Fitting a minibinder to the helical face of an MPN domain

A binder for this site on a bacterial MPN domain-containing protein has a mixed surface to deal with. Leucines, isoleucines and alanines lie along the target's helices, interspersed with lysines, glutamates and other polar groups. Covering greasy side chains is favorable, but taking water away from their polar neighbors is costly unless the binder supplies a partner in its place.

The target sequence: MDQHHKNIISEAIKILNNELTHYAVDSKPLDNPPAVRAFLRLKLEGKKAECFAVLFLDNQHKLIEYRELFQGTIDGASVHVRIIIQQALELNAAAVIFAHNHPSGVAKPSQADQQITNKLKTACNLMDIRVIDHLIIGANEITSFAEMGLI

The starting design, a 92-residue minibinder: SPLTPAEEAHRRNKLRVLKKGILELTEIHEESDTDEEFMARFLPLMAELFREAKGDRELLRVLYRAFKLVVDGMGVKTREAKEVRALFEANI

The predicted pose of the binder on its target:
């Protein structure tokens, strides 16, 4: 299949994703931890590959934008701090929530997850961007770094 | 203001159909090596999503936009594609 046709299919998936986001947020805004968890479950649960996503928030912690930025094993080689900072500044984000899924269904933070989260927290703080939490989406569980004292 | 139980059920069905479409279309896209392999799975999926969305004109229009983008963008003019197109066009 040529790249042009692959791009068309990807755009069709984007149409559905944009509408999913619209319906998910329109009547249930992301203004509390249960709402954020439900939204991330909707977006990330069931994915076959690990995906690292960011919720970019304003000063009042209202969602500016949700972006799925990196795919594959989540570590320093696959998660690019520079790209996250660049996009946060582009969007004028005051805060971020990180999220990724574990296709295994087990939401336990790995050592690599903790290391990249600490690196991101340091970089974001230098740029006056608050890191609110990092959520790991499993099959029937979500783990919060904040609730575990890891952030 | 809070949604009624009927509005909540309607919202949940929209989310379910869209999520199913995203996950299954992503899988078909990743697993298909040729246009023909892709279309053989894409068209039945879209017909299934149509049936699950029937009666919800707004959702049908969204599904049709995605369907039309793929079919027209890839230049597909098979009888099977025309049959699925007719399902959507009769109901939007």

Each mutant is built on the best design so far, called the parent, and compared with it. However plausible they look, the structures and binding effects here are all computed, not measured.

Is it true that the K19→Q, F38→L mutant binds more poorly than the starting design?

Result: Yes, predicted binding is weaker. In the binder's first helix, K19 donates hydrogen bonds to the backbone of target L42, K43 and E45. The shorter, neutral glutamine still touches L42 but loses those bonds. In the second helix, leucine meets target M1 and I9 just as F38 does. The lost bonds are a plausible cause, although the two substitutions are not separated here.

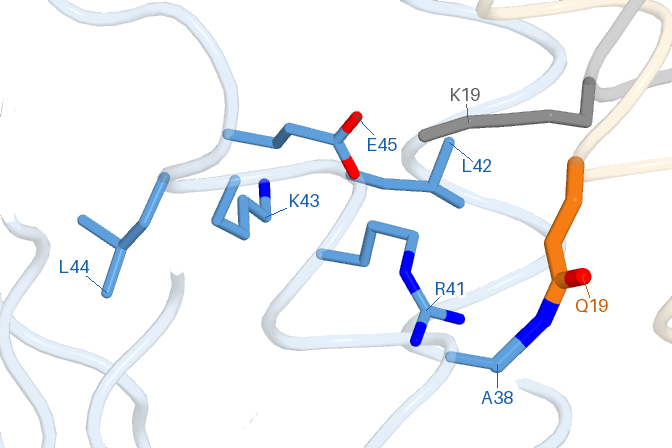
K19→Q near target L42, K43 and E45, with the old side chain in gray, the new one in orange and target residues in blue. Dashes in these pictures mark polar contacts in a single prediction; a bond that most other predictions lack is treated as absent in the text.

Would H10→R be a step backward for this binder?

Result: No, the prediction is more like standing still. Position 10 is also on the first helix, but neither histidine nor arginine makes lasting contact with the target. The starting design remains the parent.

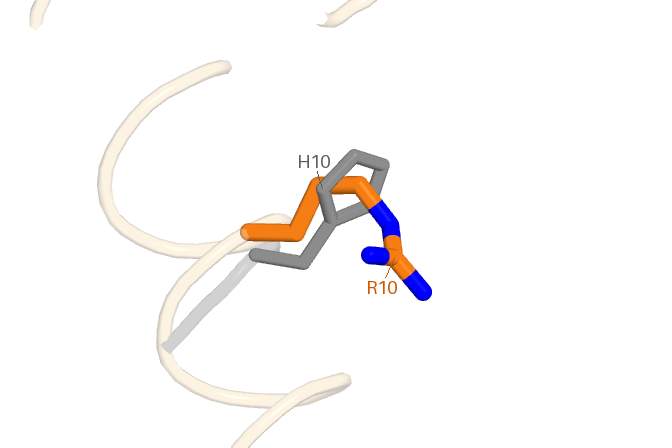
H10→R, with no target residue near enough to draw.

Do I22→R and F38→W undermine what the parent already does well?

Result: Yes, they undermine its predicted binding. I22, in the first helix, rests against target L16, N17 and L20. Arginine gains a hydrogen bond to N17, but gives up L16 and brings a positive charge close to target K43, which may repel it. Tryptophan at binder position 38 keeps the same partners as phenylalanine, though its bulk could also contribute.

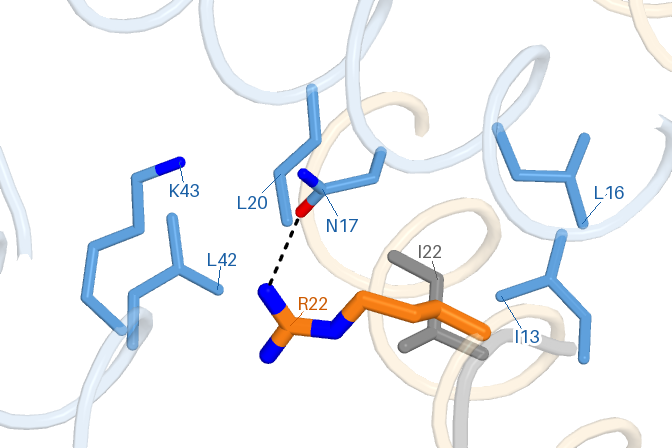
I22→R among target L16, N17, L20 and K43.

If the H10→R, I22→V mutant were made, would it lose grip on the target?

Result: No, its grip is expected to tighten, and it becomes the parent. Valine keeps target L16 and N17 while releasing L20, which binder K19 now touches. R10 still has no stable partner and makes little difference alone, so valine probably supplies the gain. A smaller nonpolar side chain may let its neighbors settle more comfortably.

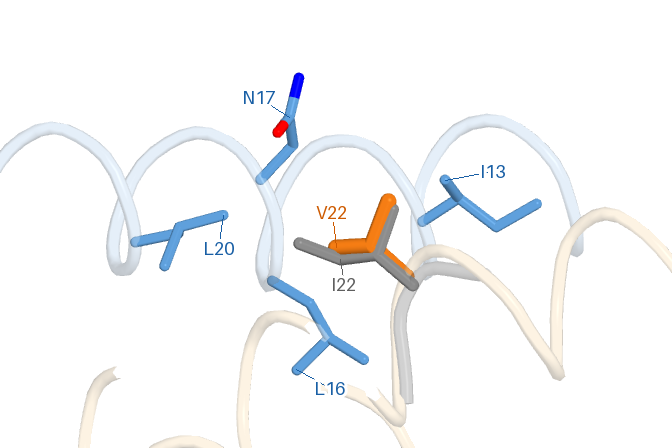
I22→V beside target I13, L16, N17 and L20.

Do G21→I and V62→N leave the binder holding the target better or worse?

Result: Worse, by prediction. Isoleucine in the first helix leans on target L16, which glycine only grazes. In the third helix, asparagine retains valine's contact with target E19 and adds a hydrogen bond to Y23. Elsewhere, binder E8 loses its salt bridge to target K28, and binder R11 its hydrogen bond to target S27. The local gains may come at the expense of the overall fit.

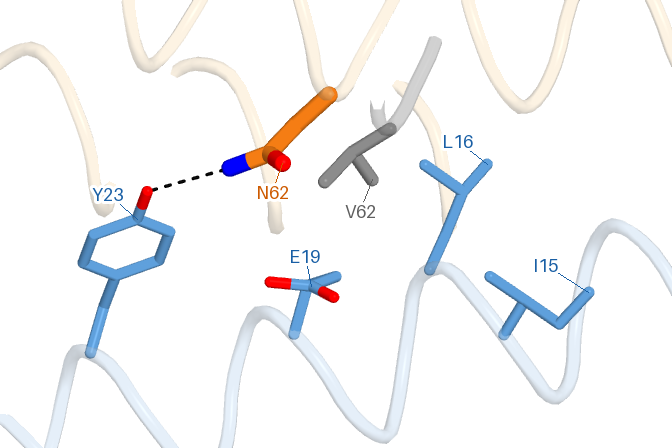
V62→N near target I15, L16, E19 and Y23.

Suppose a colleague expects V62→R to weaken binding. Do the predictions agree?

Result: No, they show stronger binding, and R62 is carried forward. Valine simply lies against target E19, whereas arginine keeps that contact and forms a salt bridge with it. Binder L18 loses contact with target L16, and binder A66 with target A12. Arginine's reach or charge may suit this particular parent, though one comparison cannot establish a general preference.

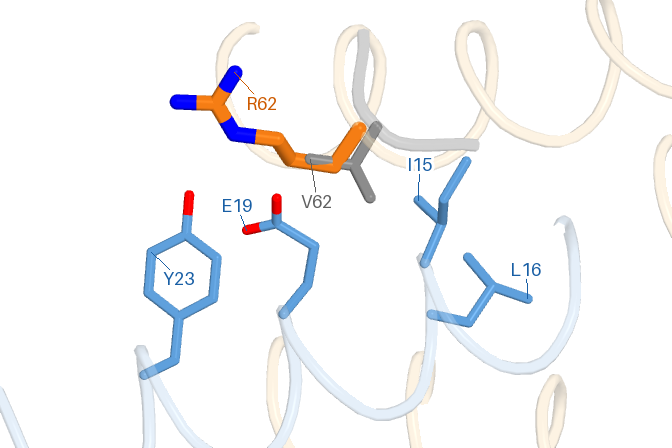
V62→R near target I15, L16, E19 and Y23.

Would V22→K with H29→F set the binder back?

Result: Yes, modelled binding worsens greatly. Lysine hydrogen-bonds to target N17 and the backbone of K43, but abandons valine's nonpolar contact with L16. Farther along the first helix, phenylalanine covers target K6, I9 and I13 as histidine does, yet cannot make histidine's hydrogen bonds to S10 and the K6 backbone. Either a charge in greasy surroundings or the larger ring could be responsible.

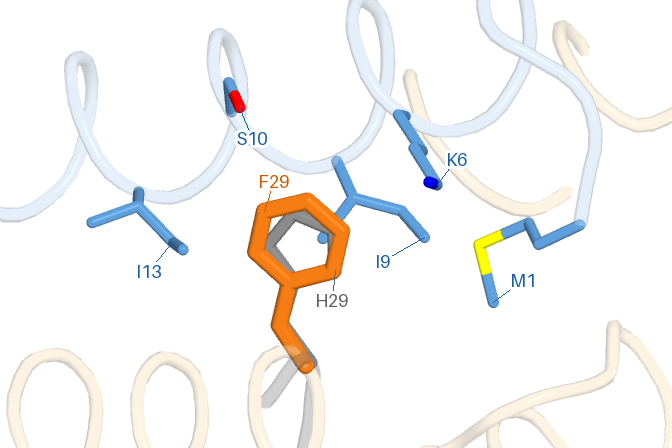
H29→F beside target K6, I9, S10 and I13.

Do D33→I and L69→Y erode the parent's strengths?

Result: Yes, predicted binding falls sharply. Binder loop residue 33 bonds to target M1 backbone to backbone, and isoleucine preserves that link. In the third helix, L69 lies against target E11 and A12, while tyrosine leaves A12 and spreads across I8, E11 and I15. The ring may fit poorly, or isoleucine may suit the loop less well, but the contacts do not explain so large a loss.

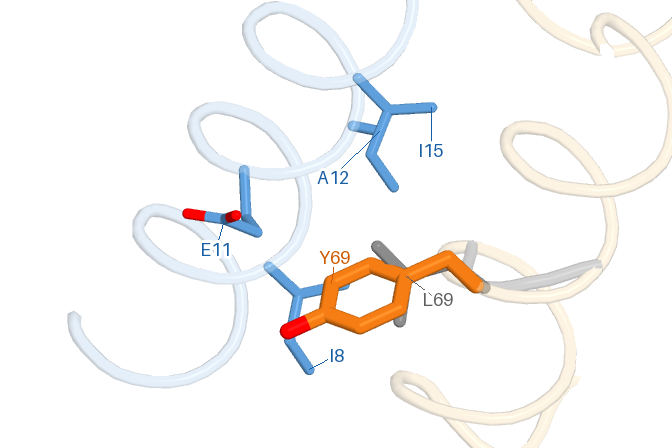
L69→Y among target I8, E11, A12 and I15.

Would a mutant with K14→Y and H29→L hold the target more loosely?

Result: No, its computed hold is tighter, and both substitutions join the parent. In the first helix, K14 touches only target Y23. Tyrosine keeps that contact, reaches target E19 and hydrogen-bonds to it. Leucine at 29 stays against target K6 and I9, giving up I13 and histidine's hydrogen bonds. Those bonds appear dispensable here, though neither substitution can be credited alone.

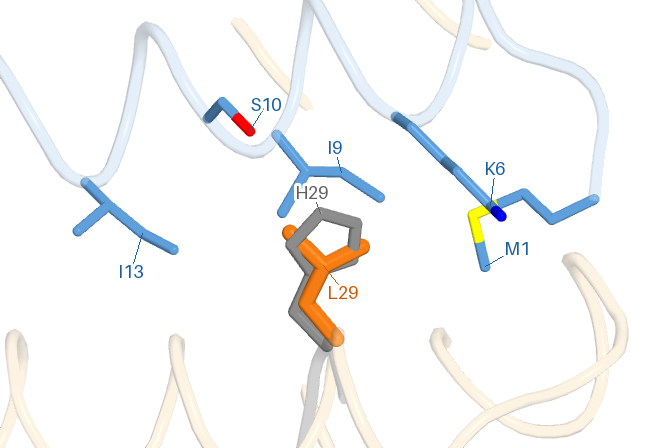
H29→L beside target K6, I9, S10 and I13.

Is binding better or worse with L18→M and K19→H?

Result: Far worse, in the prediction. Methionine, in the first helix, keeps leucine's contacts with target E19 and L20 and adds L16. Histidine touches target L20 and L42, but loses the hydrogen bonds that K19 makes in this parent to the backbone of R41, L42 and E45. Lysine's long, flexible arm and charged tip suit a cluster of carbonyl oxygens, making its removal the likelier cause.

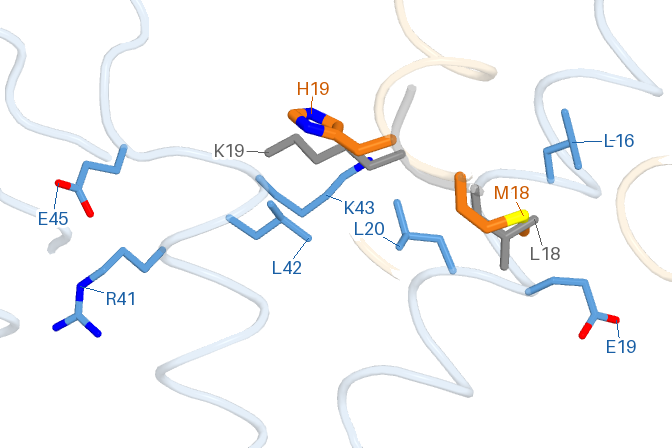
L18→M and K19→H near target L16, E19, L20, R41, L42 and E45.

Is it fair to suspect that K19→S binds more poorly than the parent?

Result: Yes, it is predicted to bind far more poorly. The bonds to the target backbone around L42 vanish and the binder shifts position. Serine ends up against target Y23 and V25, bonded to the backbone of A24, while binder R11 loses its hydrogen bonds to A24 and S27. This lone substitution suggests that K19 anchors the binder, a job that glutamine and histidine also fail to take over.

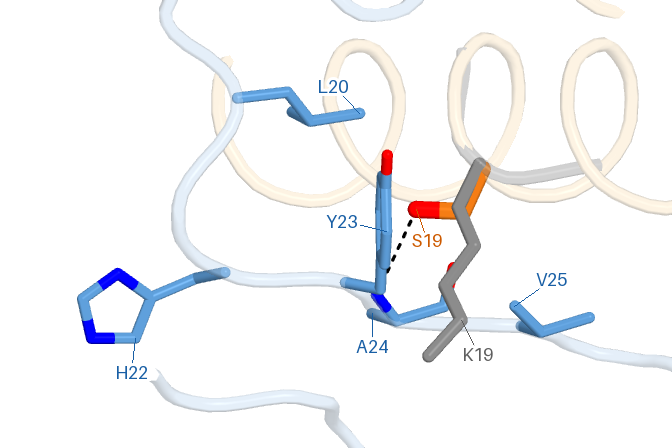
K19→S near target Y23, A24 and V25, with the old binder overlaid on the new pose.

Would L3→D plus R11→E be a move backward?

Result: Yes, a large one in computed binding. Binder R11 lies along target Y23, S27 and K28, hydrogen-bonding to S27 and the A24 backbone. Glutamate retains only the Y23 contact and forms no salt bridge with K28. Arginine's reach and hydrogen bonds seem to outweigh the nearby like charge. The loop substitution, which removes a glancing contact between binder L3 and target S27, may contribute too.

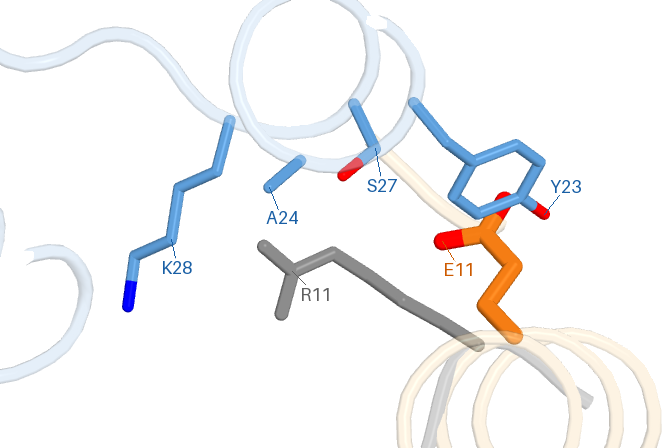
R11→E beside target Y23, A24, S27 and K28.

Does R62→L undercut the parent?

Result: No, it is predicted to keep pace, and the parent retains R62. Leucine loses the salt bridge but still touches target E19 and adds L16. Nonpolar contact may compensate, or the bridge may matter little now that binder Y14 also bonds to target E19.

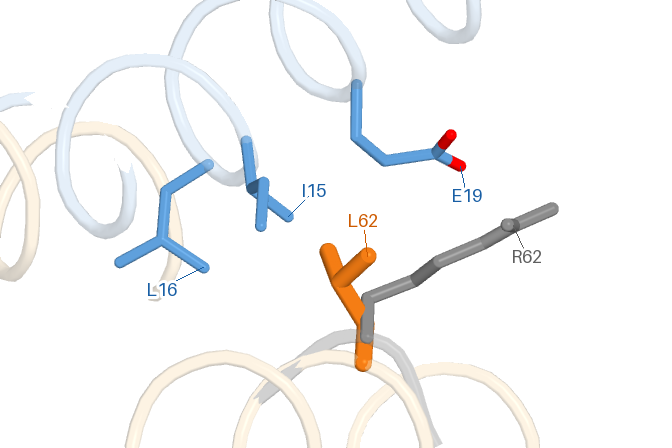
R62→L near target I15, L16 and E19.

If L15→F and D33→E were introduced, would the binder's grip slip?

Result: Yes, it is expected to loosen greatly. In the first helix, phenylalanine meets the same target residues as L15, namely L20, Y23, A24 and L42. Glutamate preserves the loop's backbone bond to target M1. However, binder R11, a helical turn from position 15, loses its bond to target A24 and its close fit against S27 and K28. The ring may be crowding that region, although its effect is not isolated.

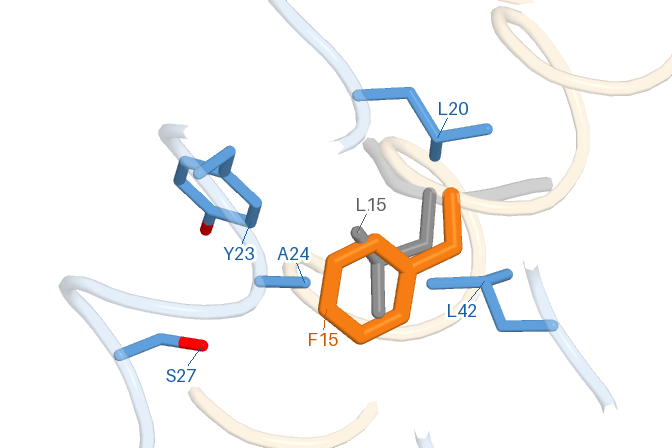
L15→F among target L20, Y23, A24, S27 and L42.

Do T26→D and D35→P make for better or worse binding?

Result: Neither, as predicted binding is about equal, and the parent stays. Position 26, in the first helix, only brushes target I13 with either side chain. In the second helix, proline gives up aspartate's hydrogen bond to target H5, but remains against it and also touches M1. These small changes may offset each other.

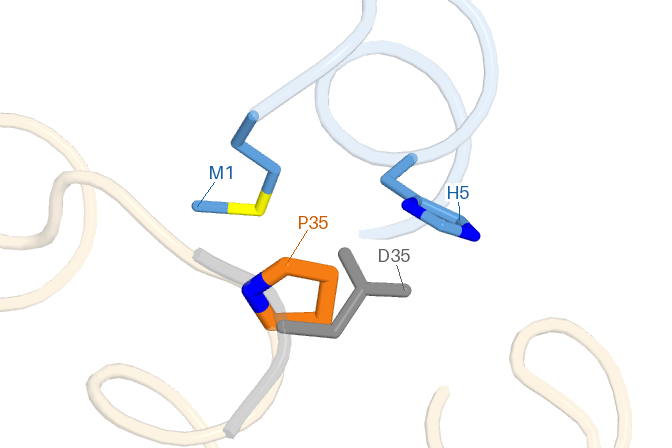
D35→P beside target M1 and H5.

A colleague might think the E8→R, R62→V mutant binds less well than the parent. Is that so?

Result: No, computed binding is comparable, and neither substitution is kept. In this parent, position 8 on the first helix has no lasting target contact with either charge. Valine at 62 touches target E19 without a salt bridge. Unless R8 compensates indirectly, arginine's earlier advantage at 62 seems to depend on the surrounding sequence.

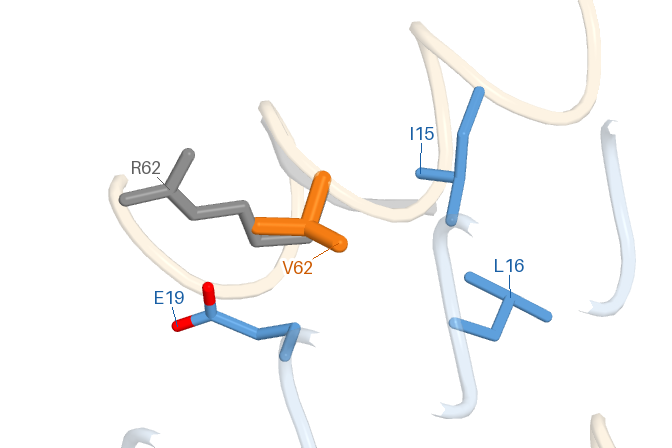
R62→V near target I15, L16 and E19.

The best design carries H10→R, K14→Y, I22→V, H29→L and V62→R. It is predicted to bind far better than the starting design, with a confidently modelled interface.

Its sequence: SPLTPAEEARRRNYLRVLKKGVLELTEILEESDTDEEFMARFLPLMAELFREAKGDRELLRRLYRAFKLVVDGMGVKTREAKEVRALFEANI

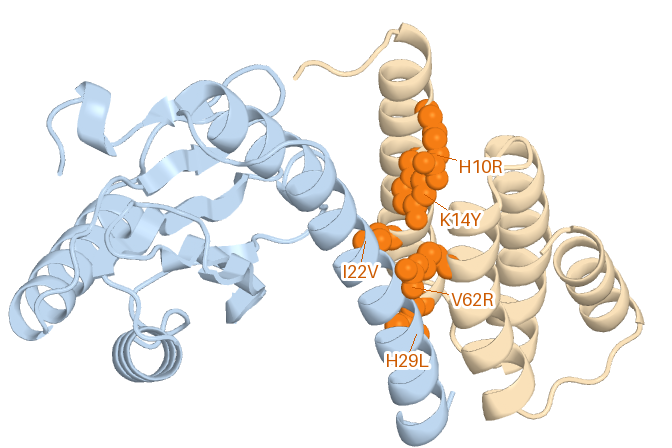
The final complex, with the target in pale blue, the binder in pale orange and side chains that differ from the start as orange spheres.

For this target, the predictions favor a binder whose first helix combines long hydrogen-bond donors with modestly sized nonpolar side chains. The clearest preference is lysine at 19, reaching the target backbone around L42. Arginine at 11 appears to do a similar job at target A24 and S27. Leucine at 15 and valine at 22 cover the greasy surface, while tyrosine at 14 and leucine at 29 are favored as a pair. From the other helices, F38, A66, L69, V70 and M74 extend the nonpolar cover. Arginine at 62 pairs with target E19, though leucine serves about equally well in the final design, and binder positions 8, 10, 26 and 35 tolerate the substitutions tried.

The predictions argue most directly against replacing binder K19. With less certainty, because these substitutions come in pairs, they also disfavor an acid at 11, a long positive side chain at 22, and large aromatic rings at 15, 29 and 69.